Editing a helical minibinder against thiosulfate sulfurtransferase

The starting design was a helical minibinder of 88 residues, modelled against the surface loops of thiosulfate sulfurtransferase.

Target: MVKFISVNELKERLSGGQQSYVLADCRFLLNDPAAGEAVYAAGHIPGAVYVHLERDLSGPKRPDGAGGRHPLPDPSKLAVRLGSLGIGNGTTVIAYDDQGGAYAARLMWLLQWLGHDGERLIAAGGFAAWQASGGESSAAVPSPAAVQFTPHVQEGLAVDAAYVRERIGRSDVTIIDSREAPRYRGEIEPIDPKAGHVPSAINRFWKEGFDEDGMLKPARSQLERFAGLAADDEIIVYCGSGVTATPNFFALQSAGFTNVKLYAGSWSDWISYEGNAVATGEEE

Starting binder: MFEELLEKFERFVKRMGPNDASVAMMAKSIALMVLEKGIKDPALREFFKDLIDLSGETGYAKILSEKFKEMGPEALKVFFDALNEMQQ

Here is the predicted structure of the unmutated complex.
Amino acid sequence: MVKFISVNELKERLSGGQQSYVLADCRFLLNDPAAGEAVYAAGHIPGAVYVHLERDLSGPKRPDGAGGRHPLPDPSKLAVRLGSLGIGNGTTVIAYDDQGGAYAARLMWLLQWLGHDGERLIAAGGFAAWQASGGESSAAVPSPAAVQFTPHVQEGLAVDAAYVRERIGRSDVTIIDSREAPRYRGEIEPIDPKAGHVPSAINRFWKEGFDEDGMLKPARSQLERFAGLAADDEIIVYCGSGVTATPNFFALQSAGFTNVKLYAGSWSDWISYEGNAVATGEEE
Amino acid sequence: MFEELLEKFERFVKRMGPNDASVAMMAKSIALMVLEKGIKDPALREFFKDLIDLSGETGYAKILSEKFKEMGPEALKVFFDALNEMQQ
Repeated sequence: MVKFISVNELKERLSGGQQSYVLADCRFLLNDPAAGEAVYAAGHIPGAVYVHLERDLSGPKRPDGAGGRHPLPDPSKLAVRLGSLGIGNGTTVIAYDDQGGAYAARLMWLLQWLGHDGERLIAAGGFAAWQASGGESSAAVPSPAAVQFTPHVQEGLAVDAAYVRERIGRSDVTIIDSREAPRYRGEIEPIDPKAGHVPSAINRFWKEGFDEDGMLKPARSQLERFAGLAADDEIIVYCGSGVTATPNFFALQSAGFTNVKLYAGSWSDWISYEGNAVATGEEE
Repeated sequence: MFEELLEKFERFVKRMGPNDASVAMMAKSIALMVLEKGIKDPALREFFKDLIDLSGETGYAKILSEKFKEMGPEALKVFFDALNEMQQ
């Protein structure tokens, strides 16, 4: 579970002392992987550590494309990195980014995947909202005391292409494409070499789960977005590379859906297998 | 700075892989997104239409780079703004 918090709630939590939390700056640009760390170095919320999508929250890409553009990291390597940032199993983690919370949500999904049992909070509106509220900026890089993070992999939270293939067309499984509708329909594809979607997938664009302030919409609004899904059916969310599907994962959890899984390799993985079918347009 | 934008563009194109078809799909998609939003500048509008029209040409990645160098920094800014609107 993740909670989206306002800038005002963030300020309240930060004023209570830093020993009770770790604050993570997850700013990242897909087309310029160095940009997030550069803006972090120029200024960030005081006390924030930098967390990099590709270096920290992803494993190495395979030459054949299998696993997608942001494959899941090795659990032991991620656990060491989390511990080096002061994140233990029960640590409150607060994260922000500049892309609607999607990169912060990737961190939170990975924490849940490894059995983290502390609070997981995303600051709505990111660094821009912090600055607009009069929040101070710091260039100081913190040196948190290292702790141990012990990974307890939640095996059922992530699925691969073979798992998804076996569930195409099943009435008790829903596959959700979290990307923009034109990419889902196959009309545009500015990132991956093939356009379209996984057969049987429906489209629920992840940004529609959020209001103008970057807060997650209430559970009733999420139930409307996901109308027609049974609460105990198996639900598999994906996107291009397993990042922007994580906001939909948490939106579903917030609405009471109990059997939600991430297809972590997502579209970029799916299209790396010649035998995988591609659908376009709407599903019937 | 324009040189910095060109370097970012060339790095991005290299990330698309070694073939013109992938680069053409990317550039055509972004040009369609830009044109759908509407561009008031007639020169920029024509530029993005040309990117679509040329997307079938052999050596498209090189043609694309030359087109952006010739057009200047505003075209690259419009291109990257559209790309940044897309999520992973």

The binder's first helix lay beside target Leu30 to Pro33, with binder Lys8 forming a salt bridge to Asp32. Its second helix ran along the target loop from Ile188 to Pro193. Its fifth helix met target Asn31, and its tail reached toward target Gly240 to Thr244. All structures were computed, and every effect on binding was a prediction from the modelled interface, not a measurement. Each variant was made from the baseline, the best design up to that point.

The first edit, Met26Val, replaced a methionine in the second helix that rested against target Pro190. The variant was predicted to associate less readily than the baseline, so methionine stayed. The model could not place the binder with confidence. Valine is shorter and less favorable in a helix, and it may have been a poor match for the proline ring.

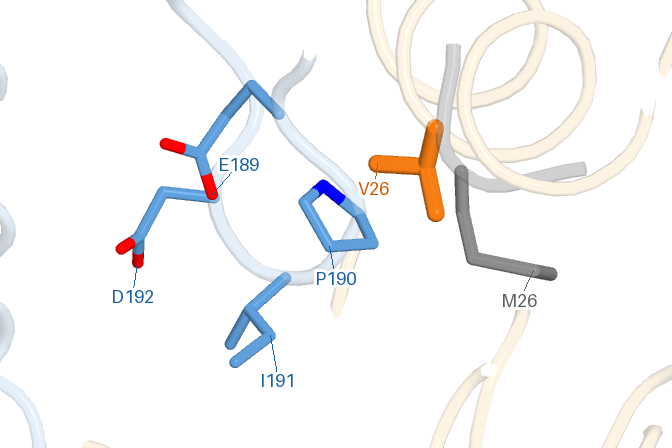
Met26Val near target Glu189 to Asp192, with the old side chain in gray, the new one in orange and target residues in blue. In every panel, a dashed line is a polar contact in that particular model; the description keeps to bonds found in a majority of the models.

Met25Leu changed the neighboring residue, which touched only target Glu189. Predicted affinity improved, and this variant became the baseline. Leucine kept that contact and added target Pro193 and Lys194, while binder Met33 picked up Pro190. The branched side chain probably fitted better against the proline and the nonpolar stretches of the two charged residues.

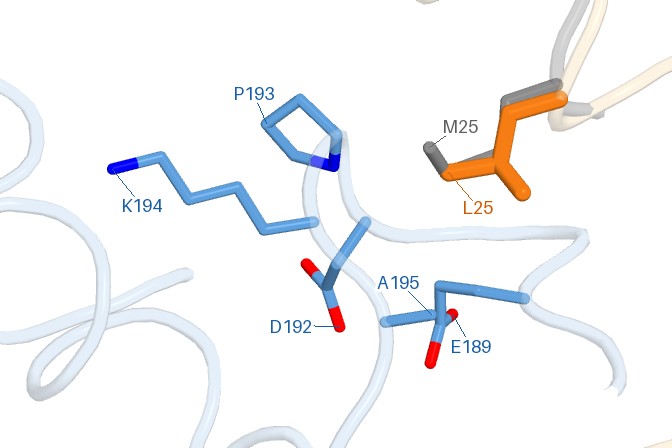
Met25Leu beside target Glu189, Pro193 and Lys194.

Leu25Tyr put an aromatic ring where that leucine met target Glu189, Pro193 and Lys194. It lost heavily on predicted affinity, and leucine was kept. No reliable binding arrangement emerged. Since methionine and leucine had both been accommodated, the site may have been too tight for a large, rigid ring.

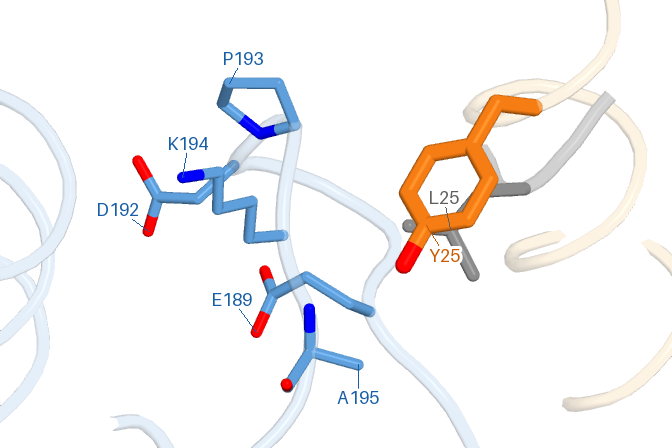
Leu25Tyr with target Glu189 and Asp192 to Ala195.

Ser22His altered a small residue of the second helix that touched target Pro193. The variant was expected to associate more readily and took over as the baseline. Histidine retained Pro193, reached Asp192 and hydrogen-bonded to the backbone of Ile191. Elsewhere, binder Leu32 met target Ile188, and binder Gln87 bonded to target Gln99. The imidazole likely helped by reaching a backbone group too distant for serine.

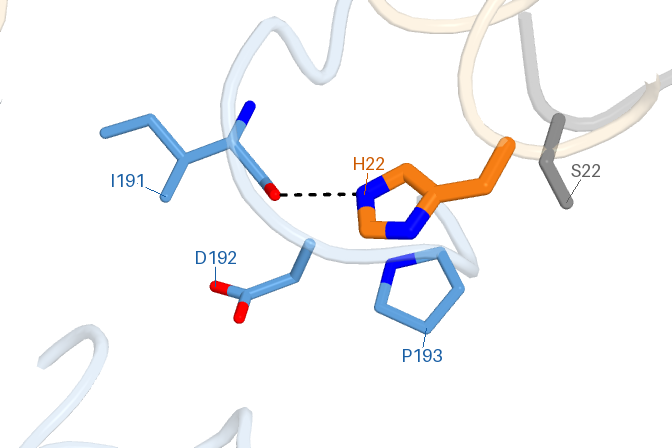
Ser22His beside target Ile191, Asp192 and Pro193.

Arg15Met removed a charge from the first helix. The arginine had formed a salt bridge with target Glu54, bonded to the Leu30 backbone and touched Pro33, while lying near the like-charged Lys61. Computed affinity was about the same, and the baseline kept arginine. Methionine made no lasting target contact, and binder Met33 lost Pro190. Relief of the repulsion may have offset the losses, or these interactions may simply have been worth little.

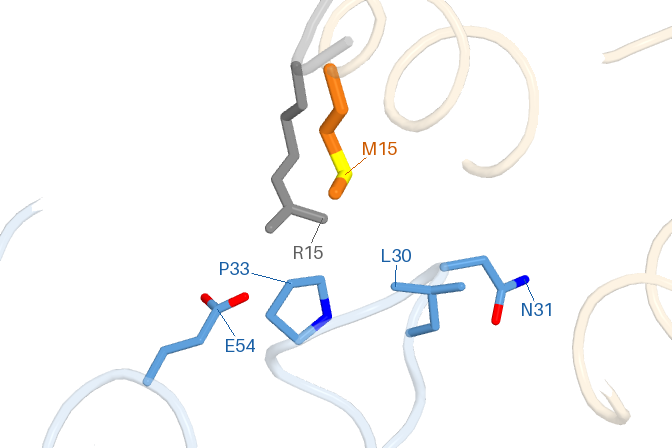
Arg15Met with target Leu30, Asn31, Pro33 and Glu54.

Gln88Asp changed the binder's C-terminal residue, which hydrogen-bonded to target Arg69, Ser241 and Thr244 and touched His70 and Val243. It won on predicted affinity and was carried forward. Aspartate formed a salt bridge with Arg69 and settled against the loop from Cys239 to Thr244, bonding to the backbone of Ser241, Val243 and Thr244 and to the serine and threonine side chains. Its own backbone bonded to target Arg183, although binder Phe80 lost contact with target Asn31. Backbone amides and hydroxyls next to an arginine make a classic anion-binding site, which probably explained the preference for a carboxylate.

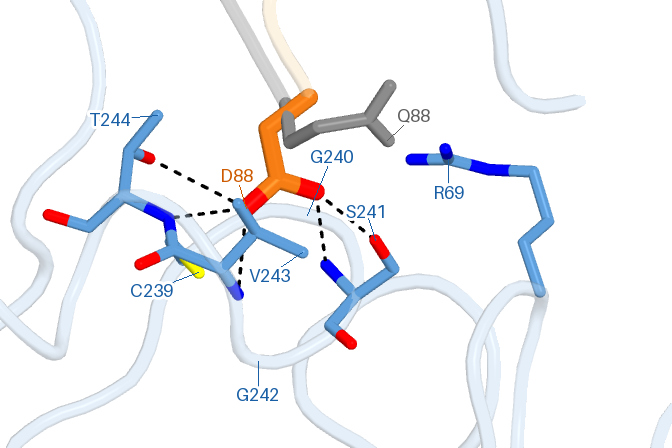
Gln88Asp with target Arg69 and the loop from Cys239 to Thr244.

Leu32Phe enlarged a second-helix residue that leaned on target Ile188. The variant was predicted to associate about as readily as the baseline and was not adopted. Phenylalanine also touched only Ile188, so the extra surface apparently found nothing more to cover. In the tail, binder Gln87 gained target Tyr103 and lost its bond to the Gln99 backbone.

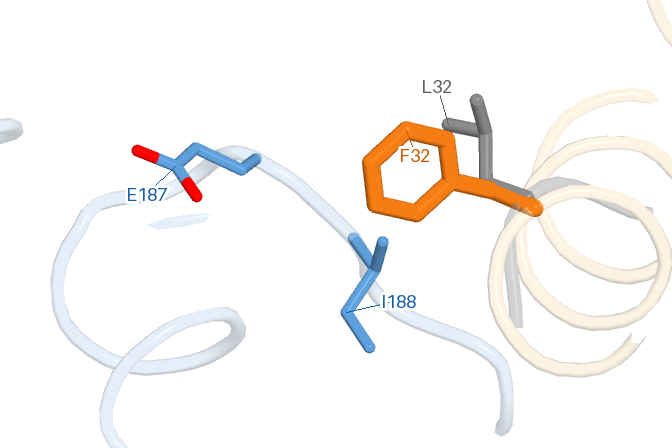
Leu32Phe near target Glu187 and Ile188.

Asn84Gln lengthened a fifth-helix side chain that lay against target Leu29. Modelled affinity fell, so asparagine remained. Glutamine still touched Leu29, and the tail rearranged its contacts: binder Met86 gained target Glu180, and binder Gln87 exchanged its bond to Gln99 for one to Arg183. These shifts did not clearly explain the decline.

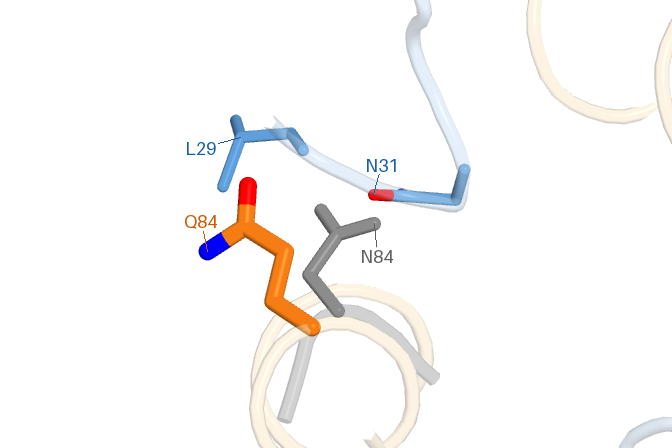
Asn84Gln beside target Leu29 and Asn31.

Leu32Gln offered target Ile188 a polar neighbor in place of the leucine. It roughly tied on predicted affinity, leaving the baseline unchanged. Glutamine maintained the contact, which suggested that this position did not need a strongly hydrophobic residue.

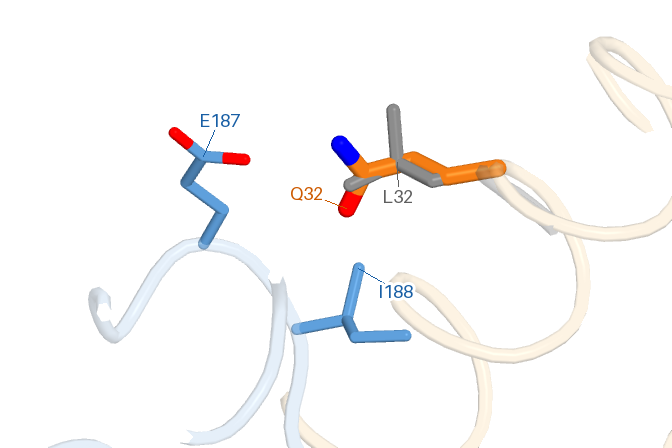
Leu32Gln with target Glu187 and Ile188.

Met26Tyr replaced the methionine on target Pro190 with an aromatic residue. The variant was expected to associate far less readily and was set aside. Tyrosine kept Pro190, reached Ile191 and Asp192, and bonded to the Ile191 backbone. However, binder His22 lost its own bond to that backbone and its contact with Asp192, and the contacts of binder Gln87 shifted. The tyrosine seemed to compete with the histidine for the same patch. With valine also disfavored, methionine's combination of reach and slimness probably mattered here.

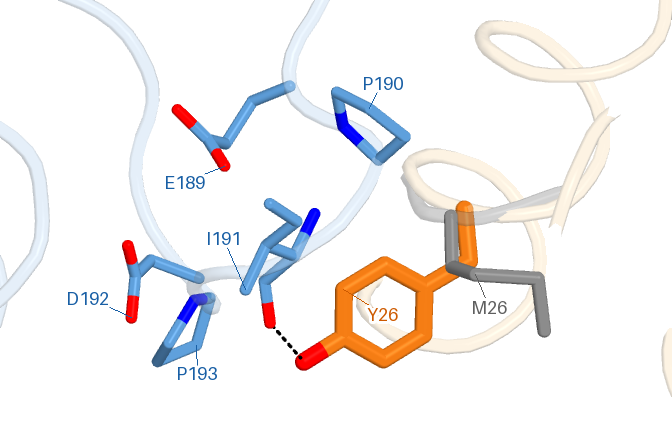
Met26Tyr along target Glu189 to Pro193.

Leu32Ala trimmed the leucine beside target Ile188 to a methyl group. Predicted affinity was essentially retained, and leucine stayed in the baseline. Alanine only grazed Ile188, and binder Gln87 shifted as it had with Leu32Phe. Aromatic, polar and small replacements had all been tolerated, so this contact appeared to contribute little.

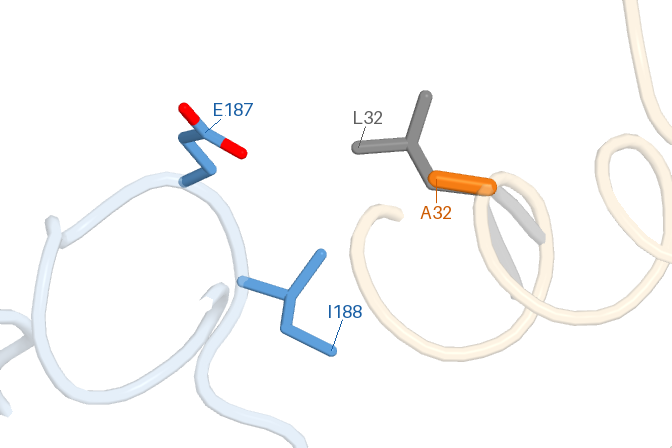
Leu32Ala next to target Glu187 and Ile188.

Met33Glu introduced a charge where a second-helix methionine spanned target Ile188 and Pro190. It lost on computed affinity and was dropped. Glutamate held only Ile188. Binder Leu32 lost that same residue, and the tail lost a contact with target Arg183 and its bond to Gln99. A carboxylate was probably a poor cover for this nonpolar patch.

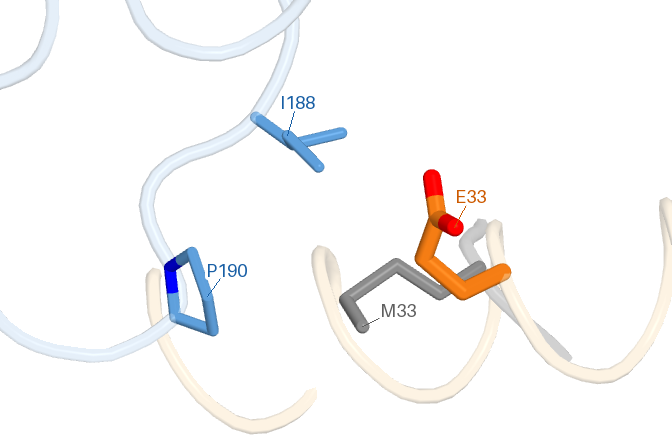
Met33Glu beside target Ile188 and Pro190.

Met33Gly removed the side chain over target Ile188 and Pro190 altogether. This variant was predicted to associate less readily, so methionine was kept. Glycine had no persistent contact with the target, and the tail lost touch with target Gln99. Glycine can weaken a helix, but the simplest inference from both edits was that the patch benefited from a sizeable hydrophobic partner.

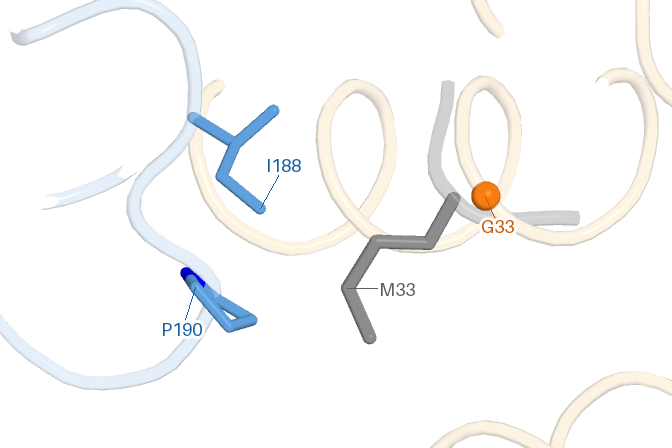
Met33Gly with target Ile188 and Pro190.

Ser29Arg put a long, charged side chain in the middle of the second helix, where serine nestled against target Ile188, Glu189 and Pro190 and bonded to the Glu189 backbone. Predicted affinity dropped sharply, and serine remained. The model gave no trustworthy placement for the binder. Although nearby target glutamates might seem to invite an arginine, the helix probably approached the loop too closely to leave room for one.

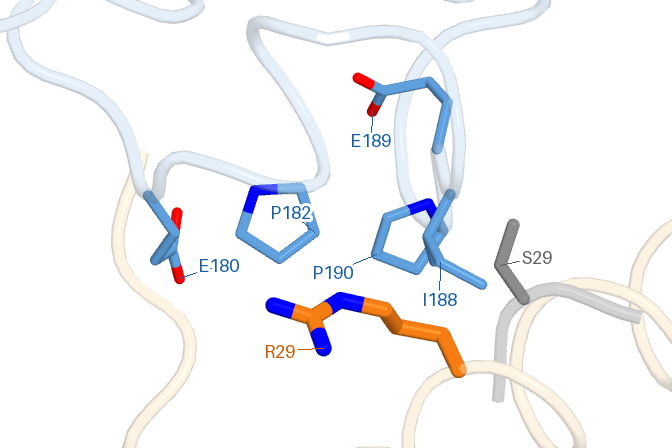
Ser29Arg among target Glu180, Pro182 and Ile188 to Pro190.

Asp81Asn and Met86Phe were made together. Asp81, in the fifth helix, had no stable target contact, while Met86, in the tail, touched target Arg183, Pro190 and Ile191. The pair won on predicted affinity, and both edits entered the baseline. Asn81 likewise stayed clear of the target, whereas Phe86 kept the methionine's partners and added Glu180. Binder Gln87 gained target Tyr103 and lost its bond to the Gln99 backbone. The ring may have filled its site better, and removing a negative charge may have helped near an acidic target loop, but neither edit was tested alone.

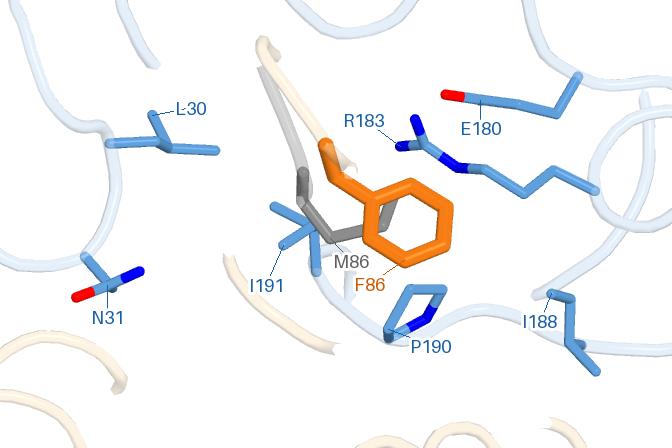
Met86Phe among target Glu180, Arg183, Pro190 and Ile191.

That variant was the best overall, carrying Ser22His, Met25Leu, Asp81Asn, Met86Phe and Gln88Asp. Its predicted binding was far better than that of the starting design, and its interface was modelled with confidence.

Final binder: MFEELLEKFERFVKRMGPNDAHVALMAKSIALMVLEKGIKDPALREFFKDLIDLSGETGYAKILSEKFKEMGPEALKVFFNALNEFQD

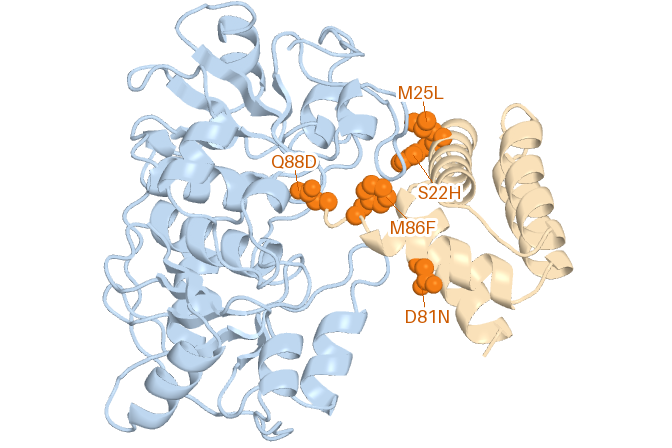
The whole final complex, with the target in pale blue, the binder in pale orange and the side chains that differ from the start as orange spheres.

For this target, the predictions favored two main anchors. One was the binder's second helix, fitted closely to target Ile188 through Lys194. It did best with histidine at 22 to reach the Ile191 backbone, leucine at 25, flexible hydrophobic methionines at 26 and 33, and a small serine at 29. The other was the tail, with aspartate at 88 engaging target Arg69 and the loop from Cys239 to Thr244. Nearby, asparagine was preferred to glutamine at 84, while phenylalanine at 86 was supported only in combination with Asn81. Binder position 32 was permissive, and Arg15 appeared dispensable. The predictions argued most strongly against crowding the second helix with tyrosine at 25 or 26 or arginine at 29, and also against valine at 26 and glutamate or glycine at 33.